Mutating a minibinder against a minor tail protein

The target, a minor tail protein or one domain of it: MAGFTDYLEDKVLEHVFGGNAYSAPSTLYVALYTVAPTDTGGGTEVSGGAYARQTAAFTVSGTNPTQASNSAAVEYPTATANYGTVVAVGIFDASSSGNLLAYANLTASKVVSTGDVFRFNSGDLDVTLA

The starting design, a 73-residue minibinder: SRPNGWYMVGSPDDDQLNARLDFDNGIAEIEAASGDDVQRYPIPDPDMSDEEVDALGREYARQFREERARRAA

This is the structural model for those sequences.
Amino acid sequence: MAGFTDYLEDKVLEHVFGGNAYSAPSTLYVALYTVAPTDTGGGTEVSGGAYARQTAAFTVSGTNPTQASNSAAVEYPTATANYGTVVAVGIFDASSSGNLLAYANLTASKVVSTGDVFRFNSGDLDVTLA
Amino acid sequence: SRPNGWYMVGSPDDDQLNARLDFDNGIAEIEAASGDDVQRYPIPDPDMSDEEVDALGREYARQFREERARRAA
């Protein structure tokens, strides 16, 4: 992932240094974007048809660096309306609305049309701090 | 048969492999995320399970990387 959002960075600093606890979200959700978000959020999330954010579970492992990776595939329902050109992915703390925690641009954009599946395999979503 | 689509999308920010699977025509296209190379492989069973699809993707990724290494040697 390209980076944490300002929201998540603030929460981490408050938790570690500010005496204000941050509770881990109970469930994480992966969203697709046709216009990439920034550290402050924004962008344009895919909408319409069968599209919905998909849950992801992560396993944290390793040292130097420690990495979080999705422990199972993240697959969107077969598209019933065009998504458009998917350019970025984001991780949220809720199935709708909520707070964007992290995001990254795809190396290459993907056109997702009605009838297509879009799937991240296990281990394809990697999060590190750099 | 399974729907066509993007069954392996490389990690964001990393130059990994992508797989576009065409179950209608029995073709798996494995490509570098950079877009500089595409190889095509057969899909042996249009009704494979999710686990079989994941395994096929991993095996064809391995073959793709071997072929790239051989051509670069």

The binder's first strand lies along target residues Val117 to Asn121 and pairs with them through backbone hydrogen bonds. The site offers hydrophobic side chains (Val117, Phe118, Phe120), positive charges (Lys110, Arg119) and negative ones (Asp116, Asp124, Asp126). All structures and binding effects described here are computed, and none is measured in a laboratory.

Each variant is built on and compared with the baseline, the best design so far. Mutations are always in the binder.

Variant 1. Gln16Ile puts a branched hydrocarbon on the second strand, where the glutamine only grazes the target's Asp124. The mutation is computed to be unfavorable. The model cannot place the variant reliably, and so faint an original contact does little to explain why.

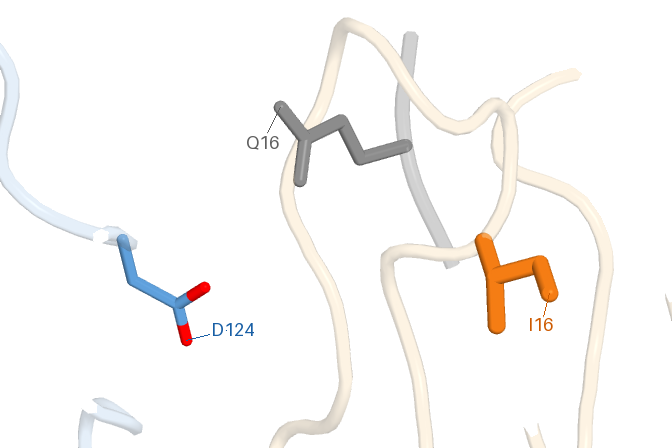
Gln16Ile near the target's Asp124, with the old side chain gray, the new one orange and target residues blue, as in all the close-ups. Only one of the repeated predictions is pictured each time, with dashes for its possible hydrogen bonds; the text counts only contacts that most of the models share.

Variant 2. Asn4Leu alters a loop residue just before the first strand, whose backbone hydrogen-bonds to that of the target's Val117. The computed effect is unfavorable, and the binding mode becomes uncertain. Leucine has the same backbone groups, but asparagine adopts turn conformations more readily and may help present them to the target.

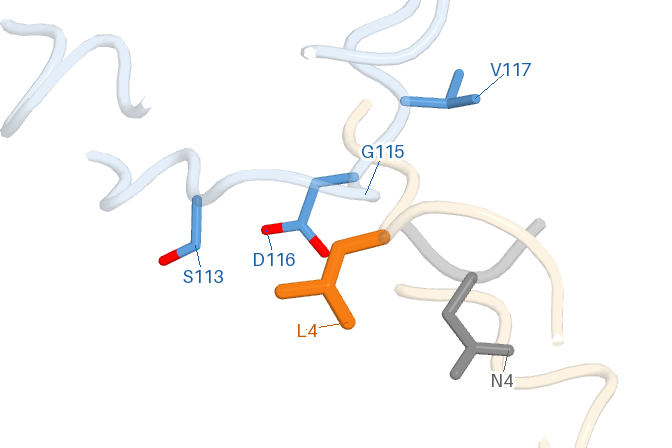
Asn4Leu laid onto the earlier design's pose, with target residues Ser113, Gly115, Asp116 and Val117.

Variant 3. Pro12Val, Asp13Leu and Asp15Trp add hydrophobic side chains to the loop after the first strand. Pro12 brushes the target's Met1, Ala104, Asn105 and Thr107, Asp13 brushes Met1, and Asp15 has no lasting contact. Together they are computed to be unfavorable. No dependable pose emerges. The loop may need its polar character, though no single mutation can be blamed.

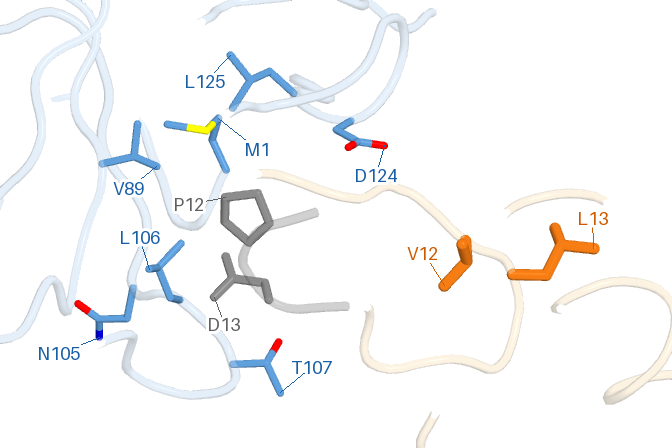
Pro12Val and Asp13Leu laid onto the earlier design's pose, with target residues including Met1, Asn105, Thr107 and Asp124.

Variant 4. Val9Met lengthens a loop residue that rests against the target's Phe118 and Phe120 and pairs with the backbone of Arg119. This is computed to be roughly neutral, so the baseline stays. Met9 only skims Asn121 and Asp124, while the binder's Met8 moves from Asn121 to Lys110 and Phe118, and its Arg2 forms a salt bridge with Glu75. One hydrophobic side chain seems to stand in for another at Phe118.

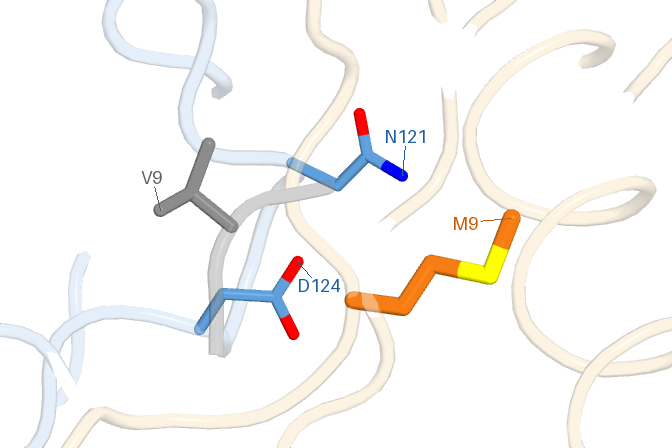
Val9Met with the old binder laid onto the new pose, beside the target's Asn121 and Asp124.

Variant 5. Trp6Tyr shrinks an aromatic residue on the first strand. The tryptophan lies against the target's Lys110 and Phe118, hydrogen-bonds to the backbone of Val111, and pairs through its own backbone with Val117 and Arg119. The swap is computed to be unfavorable and leaves the complex poorly defined. Tyrosine probably cannot match both the broad face of the indole ring and the position of its NH donor.

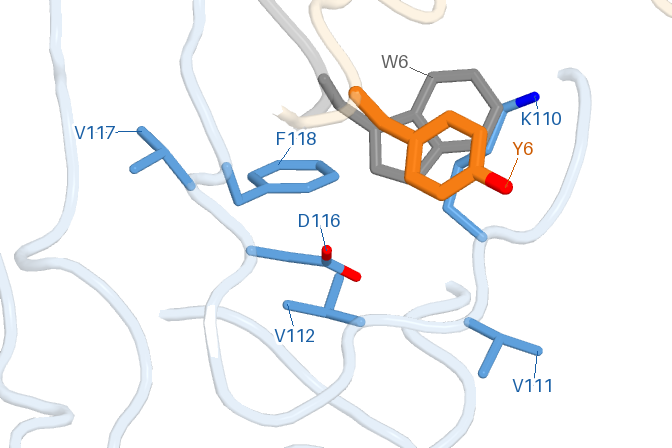
Trp6Tyr among target residues including Lys110, Val111, Val117 and Phe118.

Variant 6. Tyr7Phe, Gln16Glu and Arg20Lys are made together. Tyr7 sits against the target's Val117, Gln16 is just within reach of Asp124, and Arg20 forms a salt bridge with Asp116. The set is computed to be unfavorable, with no trustworthy placement of the binder. A lost hydroxyl, a new acid near Asp124 and the shorter reach of lysine are all possible causes.

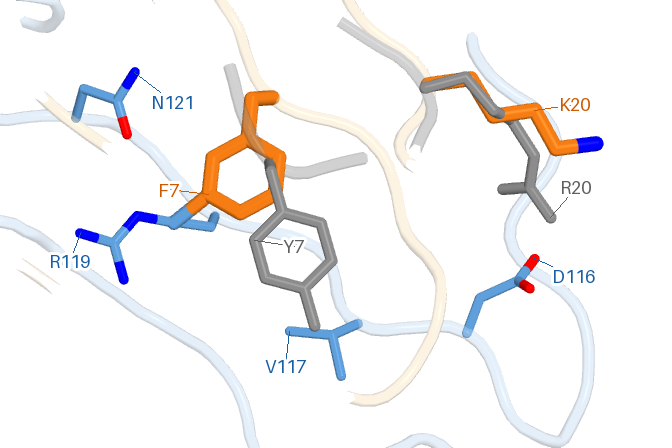
Tyr7Phe and Arg20Lys with the target's Asp116, Val117, Arg119 and Asn121.

Variant 7. Pro12Asn replaces the loop proline that lightly touches the target's Met1, Ala104, Asn105 and Thr107. It is computed to be favorable and enters the baseline. Asn12 settles against Met1 and Ala104, and hydrogen bonds appear from the binder's Ser11 backbone to the Thr107 backbone, from Gln16 to the Asp124 backbone, and from Asn18 to Lys110. Removing the proline ring may let the loop fit better. Valine also removed it in variant 3, but two other mutations obscured its effect.

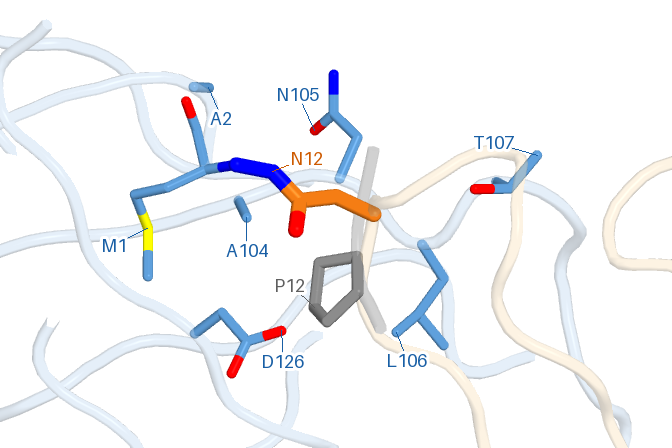
Pro12Asn with target residues including Met1, Ala104, Asn105 and Thr107.

Variant 8. Met8Phe, Asn18Ala and Ala33Val change the first, second and third strands. Met8 lies against the target's Asn121, Asn18 packs against and hydrogen-bonds to Lys110, and Ala33 touches Thr107. The combination is computed to be favorable, and all three are carried forward.

The binder shifts on the target. Phe8 contacts Leu106, Lys110, Phe118, Phe120 and Asp124 and pairs with the backbones of Arg119 and Asn121, while Val9 gives up Phe118 and Arg119. Val33 covers Thr107 and Ala108, and Ala18 hardly reaches Lys110. The binder's Tyr7 gains contact with Arg119, and the backbones of Gly10 and Ser11 hydrogen-bond to Asp124. Filling the aromatic patch with a ring is a plausible benefit, but the credit belongs to the set.

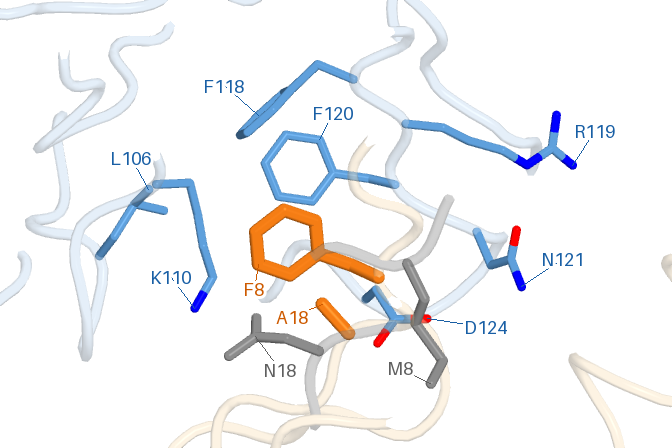
Met8Phe and Asn18Ala with target residues including Lys110, Phe118, Phe120 and Asp124.

Variant 9. Asp54Gln changes a helix residue that began in a salt bridge with the target's Arg119 and now hydrogen-bonds to Asn121. The outcome is computed to be unfavorable. Gln54 touches Asn121 without that bond. The binder's Asp50 gains a salt bridge with Arg119, but Phe8 loses its backbone bond to Asn121 and Ser11 loses a hydrogen bond to Asp124. The short carboxylate may help keep this end of the interface aligned.

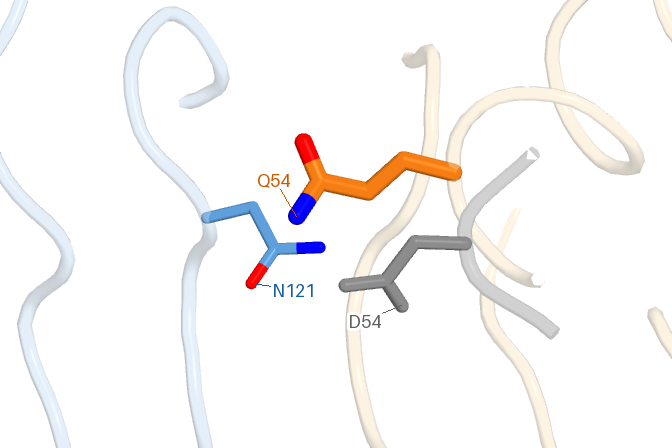
Asp54Gln beside the target's Asn121.

Variant 10. Asp14Thr removes a charge from a loop residue that started near the target's Asp126 and now has no consistent contact. This mutation is computed to be favorable and joins the baseline. Thr14 merely grazes Thr107, and the binder's Phe8 loses contact with Leu106, so the contacts do not explain the gain. Less negative charge in an acidic loop near target aspartates is one possibility.

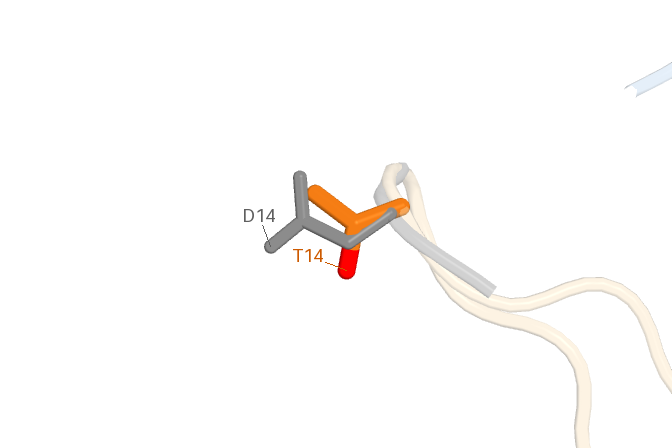
Asp14Thr, with no target residue close enough to be drawn.

Variant 11. Phe8Leu substitutes an aliphatic side chain for the ring that contacts the target's Lys110, Phe118, Phe120 and Asp124. It is computed to be strongly unfavorable. Leu8 keeps the backbone pairing and the other contacts but no longer reaches Lys110. Hydrophobicity alone appears insufficient, and the size and flat shape of the ring probably matter.

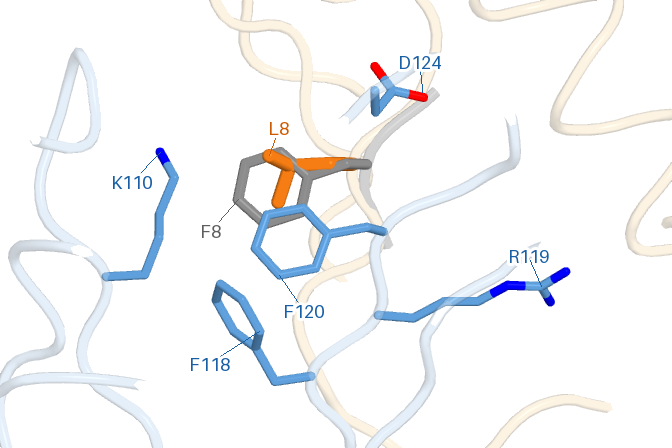
Phe8Leu with the target's Lys110, Phe118, Arg119, Phe120 and Asp124.

Variant 12. Arg2Tyr, Leu17Phe and Arg20Trp introduce three aromatic residues. Arg2 is close to the like charge of the target's Arg119, Leu17 has a marginal contact with Asp124, and Arg20 is salt-bridged to Asp116. The computed result is highly unfavorable, and the model finds no convincing arrangement. Tryptophan cannot keep the salt bridge, although this variant does not separate that loss from the other changes.

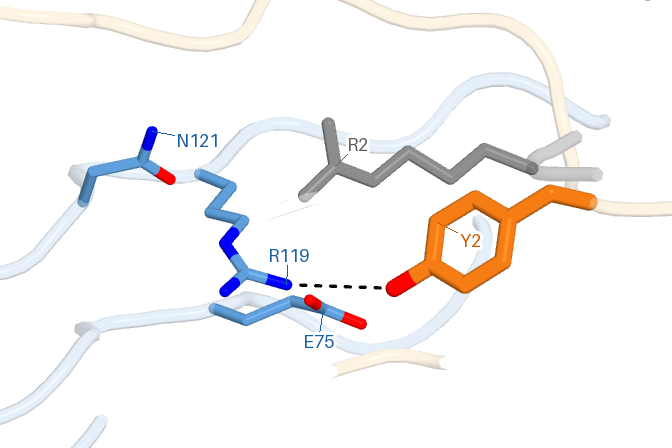
Arg2Tyr from the triple variant, with the target's Glu75, Arg119 and Asn121.

Variant 13. Asp54Leu places a nonpolar side chain where the helix aspartate hydrogen-bonds to the target's Asn121. The change is computed to be very unfavorable. Leu54 rests against Asn121, while the binder's Val9 loses its backbone bond to Asp124 and Ser11 loses its packing there. Both glutamine and leucine keep contact with Asn121 without the hydrogen bond, which suggests that the bond is what counts.

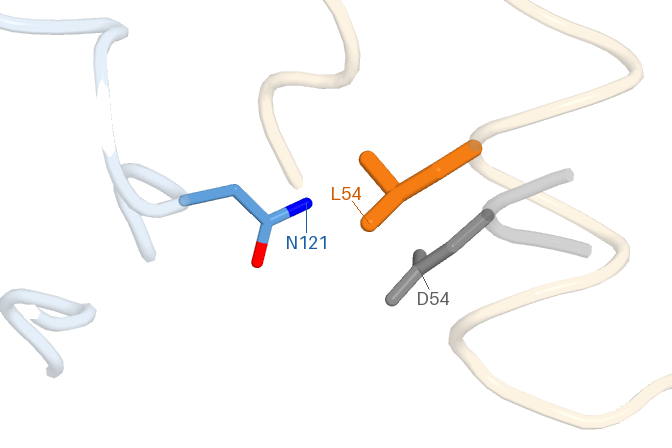
Asp54Leu beside the target's Asn121.

Variant 14. Phe8Glu puts an acid in place of the ring that lies among the target's Lys110, Phe118, Phe120 and Asp124. This is computed to be strongly unfavorable, and the binder's position becomes unclear. Glutamate could in principle pair with Lys110, but it would bring a charge against two phenylalanines and close to Asp124. Like leucine, it also lacks the aromatic face.

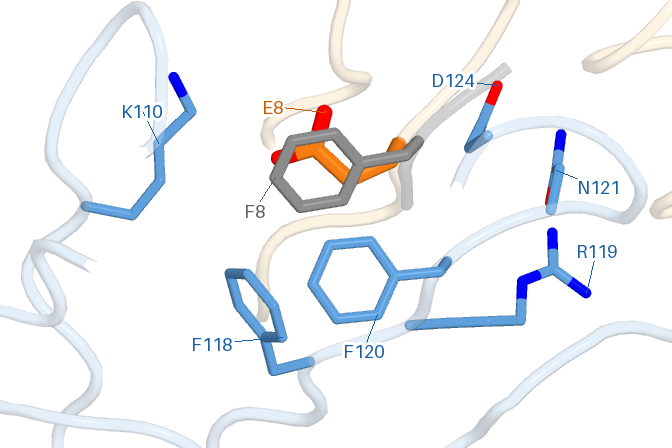
Phe8Glu with target residues including Lys110, Phe118, Phe120 and Asp124.

Variant 15. Glu31Met neutralizes a third-strand residue that forms a salt bridge with the target's Lys110 in the baseline. The computed effect is sharply unfavorable, with no reliable complex. Methionine is similar in length but cannot balance the lysine's charge. That partner may be especially valuable because the binder's Trp6 and Phe8 crowd against the same lysine.

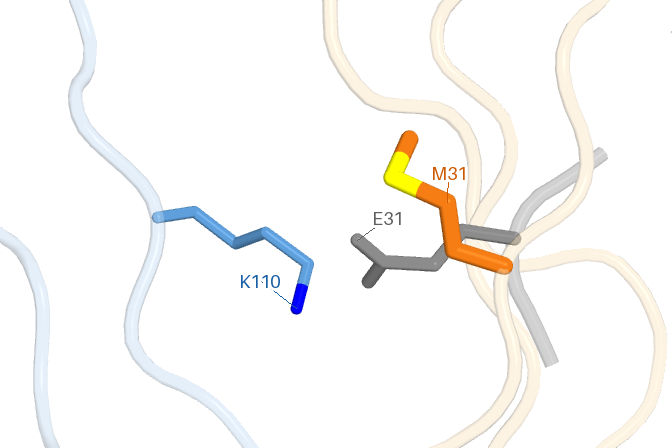
Glu31Met beside the target's Lys110.

Variant 16. Val9Ile adds one carbon to a loop residue whose backbone now hydrogen-bonds to the target's Asp124. It is computed to be unfavorable. Ile9 loses the bond and only brushes Asn121 and Asp124, as methionine did in variant 4. Neither larger side chain finds useful packing, and the cost here may arise because this baseline relies on the Asp124 bond.

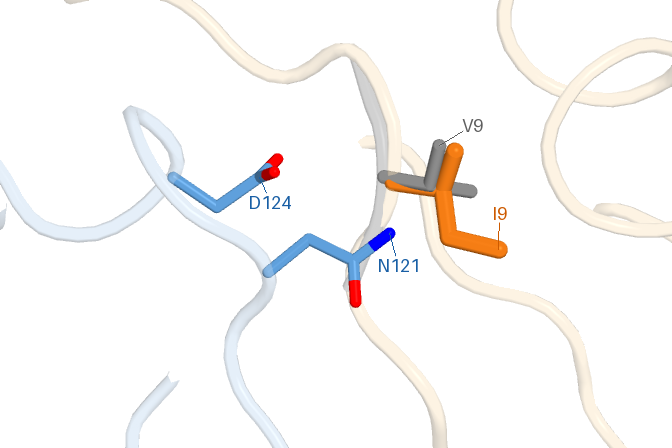
Val9Ile with the target's Asn121 and Asp124.

Variant 17. Ser11Pro changes a loop residue that packs against the target's Asp124 and hydrogen-bonds to it through both backbone and side chain. The substitution is computed to be unfavorable. Pro11 makes no stable contact. The binder's Asn12 picks up Gly123 and Asp124, but Phe8 loses its contact with Asp124 and its backbone bond to Asn121. Proline has neither a backbone NH nor a hydroxyl to offer the carboxylate, which likely explains the loss.

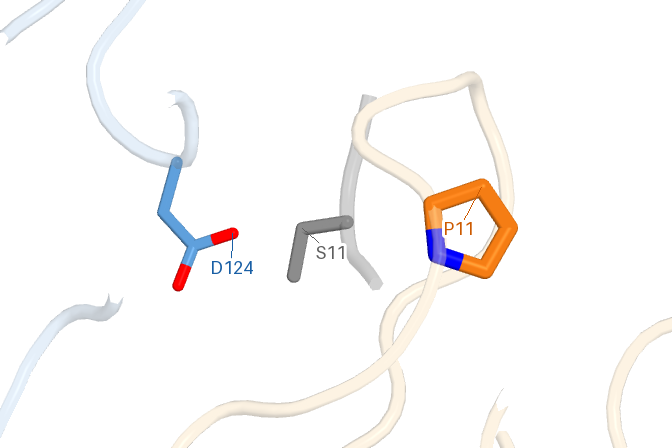
Ser11Pro beside the target's Asp124.

Variant 18. Arg2Tyr, now made alone, removes the positive charge near the target's Arg119. The mutation is computed to be strongly unfavorable. Tyr2 scarcely touches Arg119, and the binder's Phe8 regains Leu106, neither of which accounts for the decline. Relieving an apparent repulsion is thus no guarantee of better predicted binding, and this mutation may have contributed to the result of variant 12.

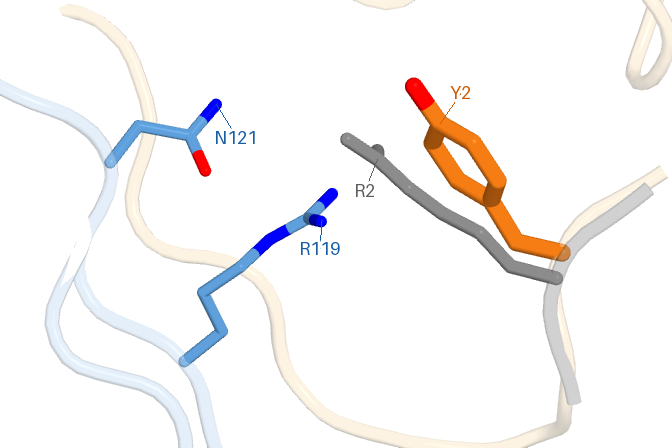
Arg2Tyr with the target's Arg119 and Asn121.

Variant 19. Arg20Ala truncates the second-strand arginine that forms a salt bridge with the target's Asp116. This is computed to be highly unfavorable, and the pose is no longer well determined. The isolated change suggests that the charge pair is an anchor, in keeping with the lysine and tryptophan substitutions in variants 6 and 12.

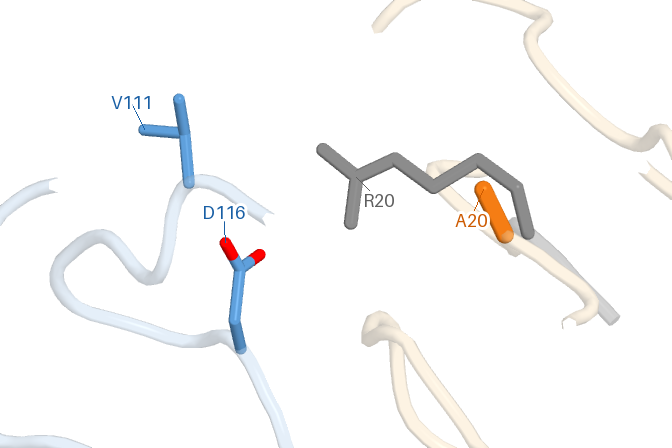
Arg20Ala with the target's Val111 and Asp116.

The best design overall is variant 10, which carries Met8Phe, Pro12Asn, Asp14Thr, Asn18Ala and Ala33Val. Its predicted binding is far better than that of the starting design, and its interface is modelled with confidence.

Its sequence is: SRPNGWYFVGSNDTDQLAARLDFDNGIAEIEAVSGDDVQRYPIPDPDMSDEEVDALGREYARQFREERARRAA

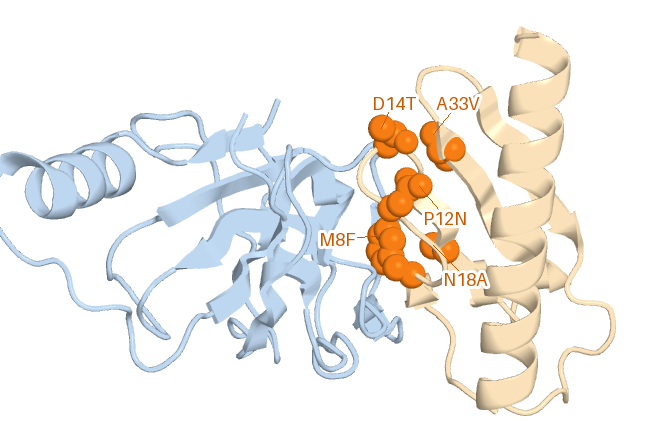
The final complex, with the target pale blue, the binder pale orange and the side chains that differ from the start as orange spheres.

For this target, the predictions favor a binder strand that pairs with the backbone of Val117, Arg119 and Asn121 and presents large aromatic side chains to Lys110, Phe118 and Phe120. Tryptophan suits binder position 6 and phenylalanine suits position 8, with Tyr7 lying over the target's Val117 and Arg119. Around this core they favor matched polar partners: Arg20 for the target's Asp116, Glu31 for Lys110, Asp54 for Asn121, and Ser11 with the neighboring loop backbone for Asp124.

At the edges, the predictions favor asparagine at binder position 12 and threonine at 14, and they support keeping Arg2, Asn4 and Gln16. Ala18 and Val33 are supported only in combination with Phe8. They argue against shrinking the core aromatics, putting an acid at position 8, enlarging Val9, placing proline at 11, or trading salt bridges and hydrogen bonds for hydrophobic contact.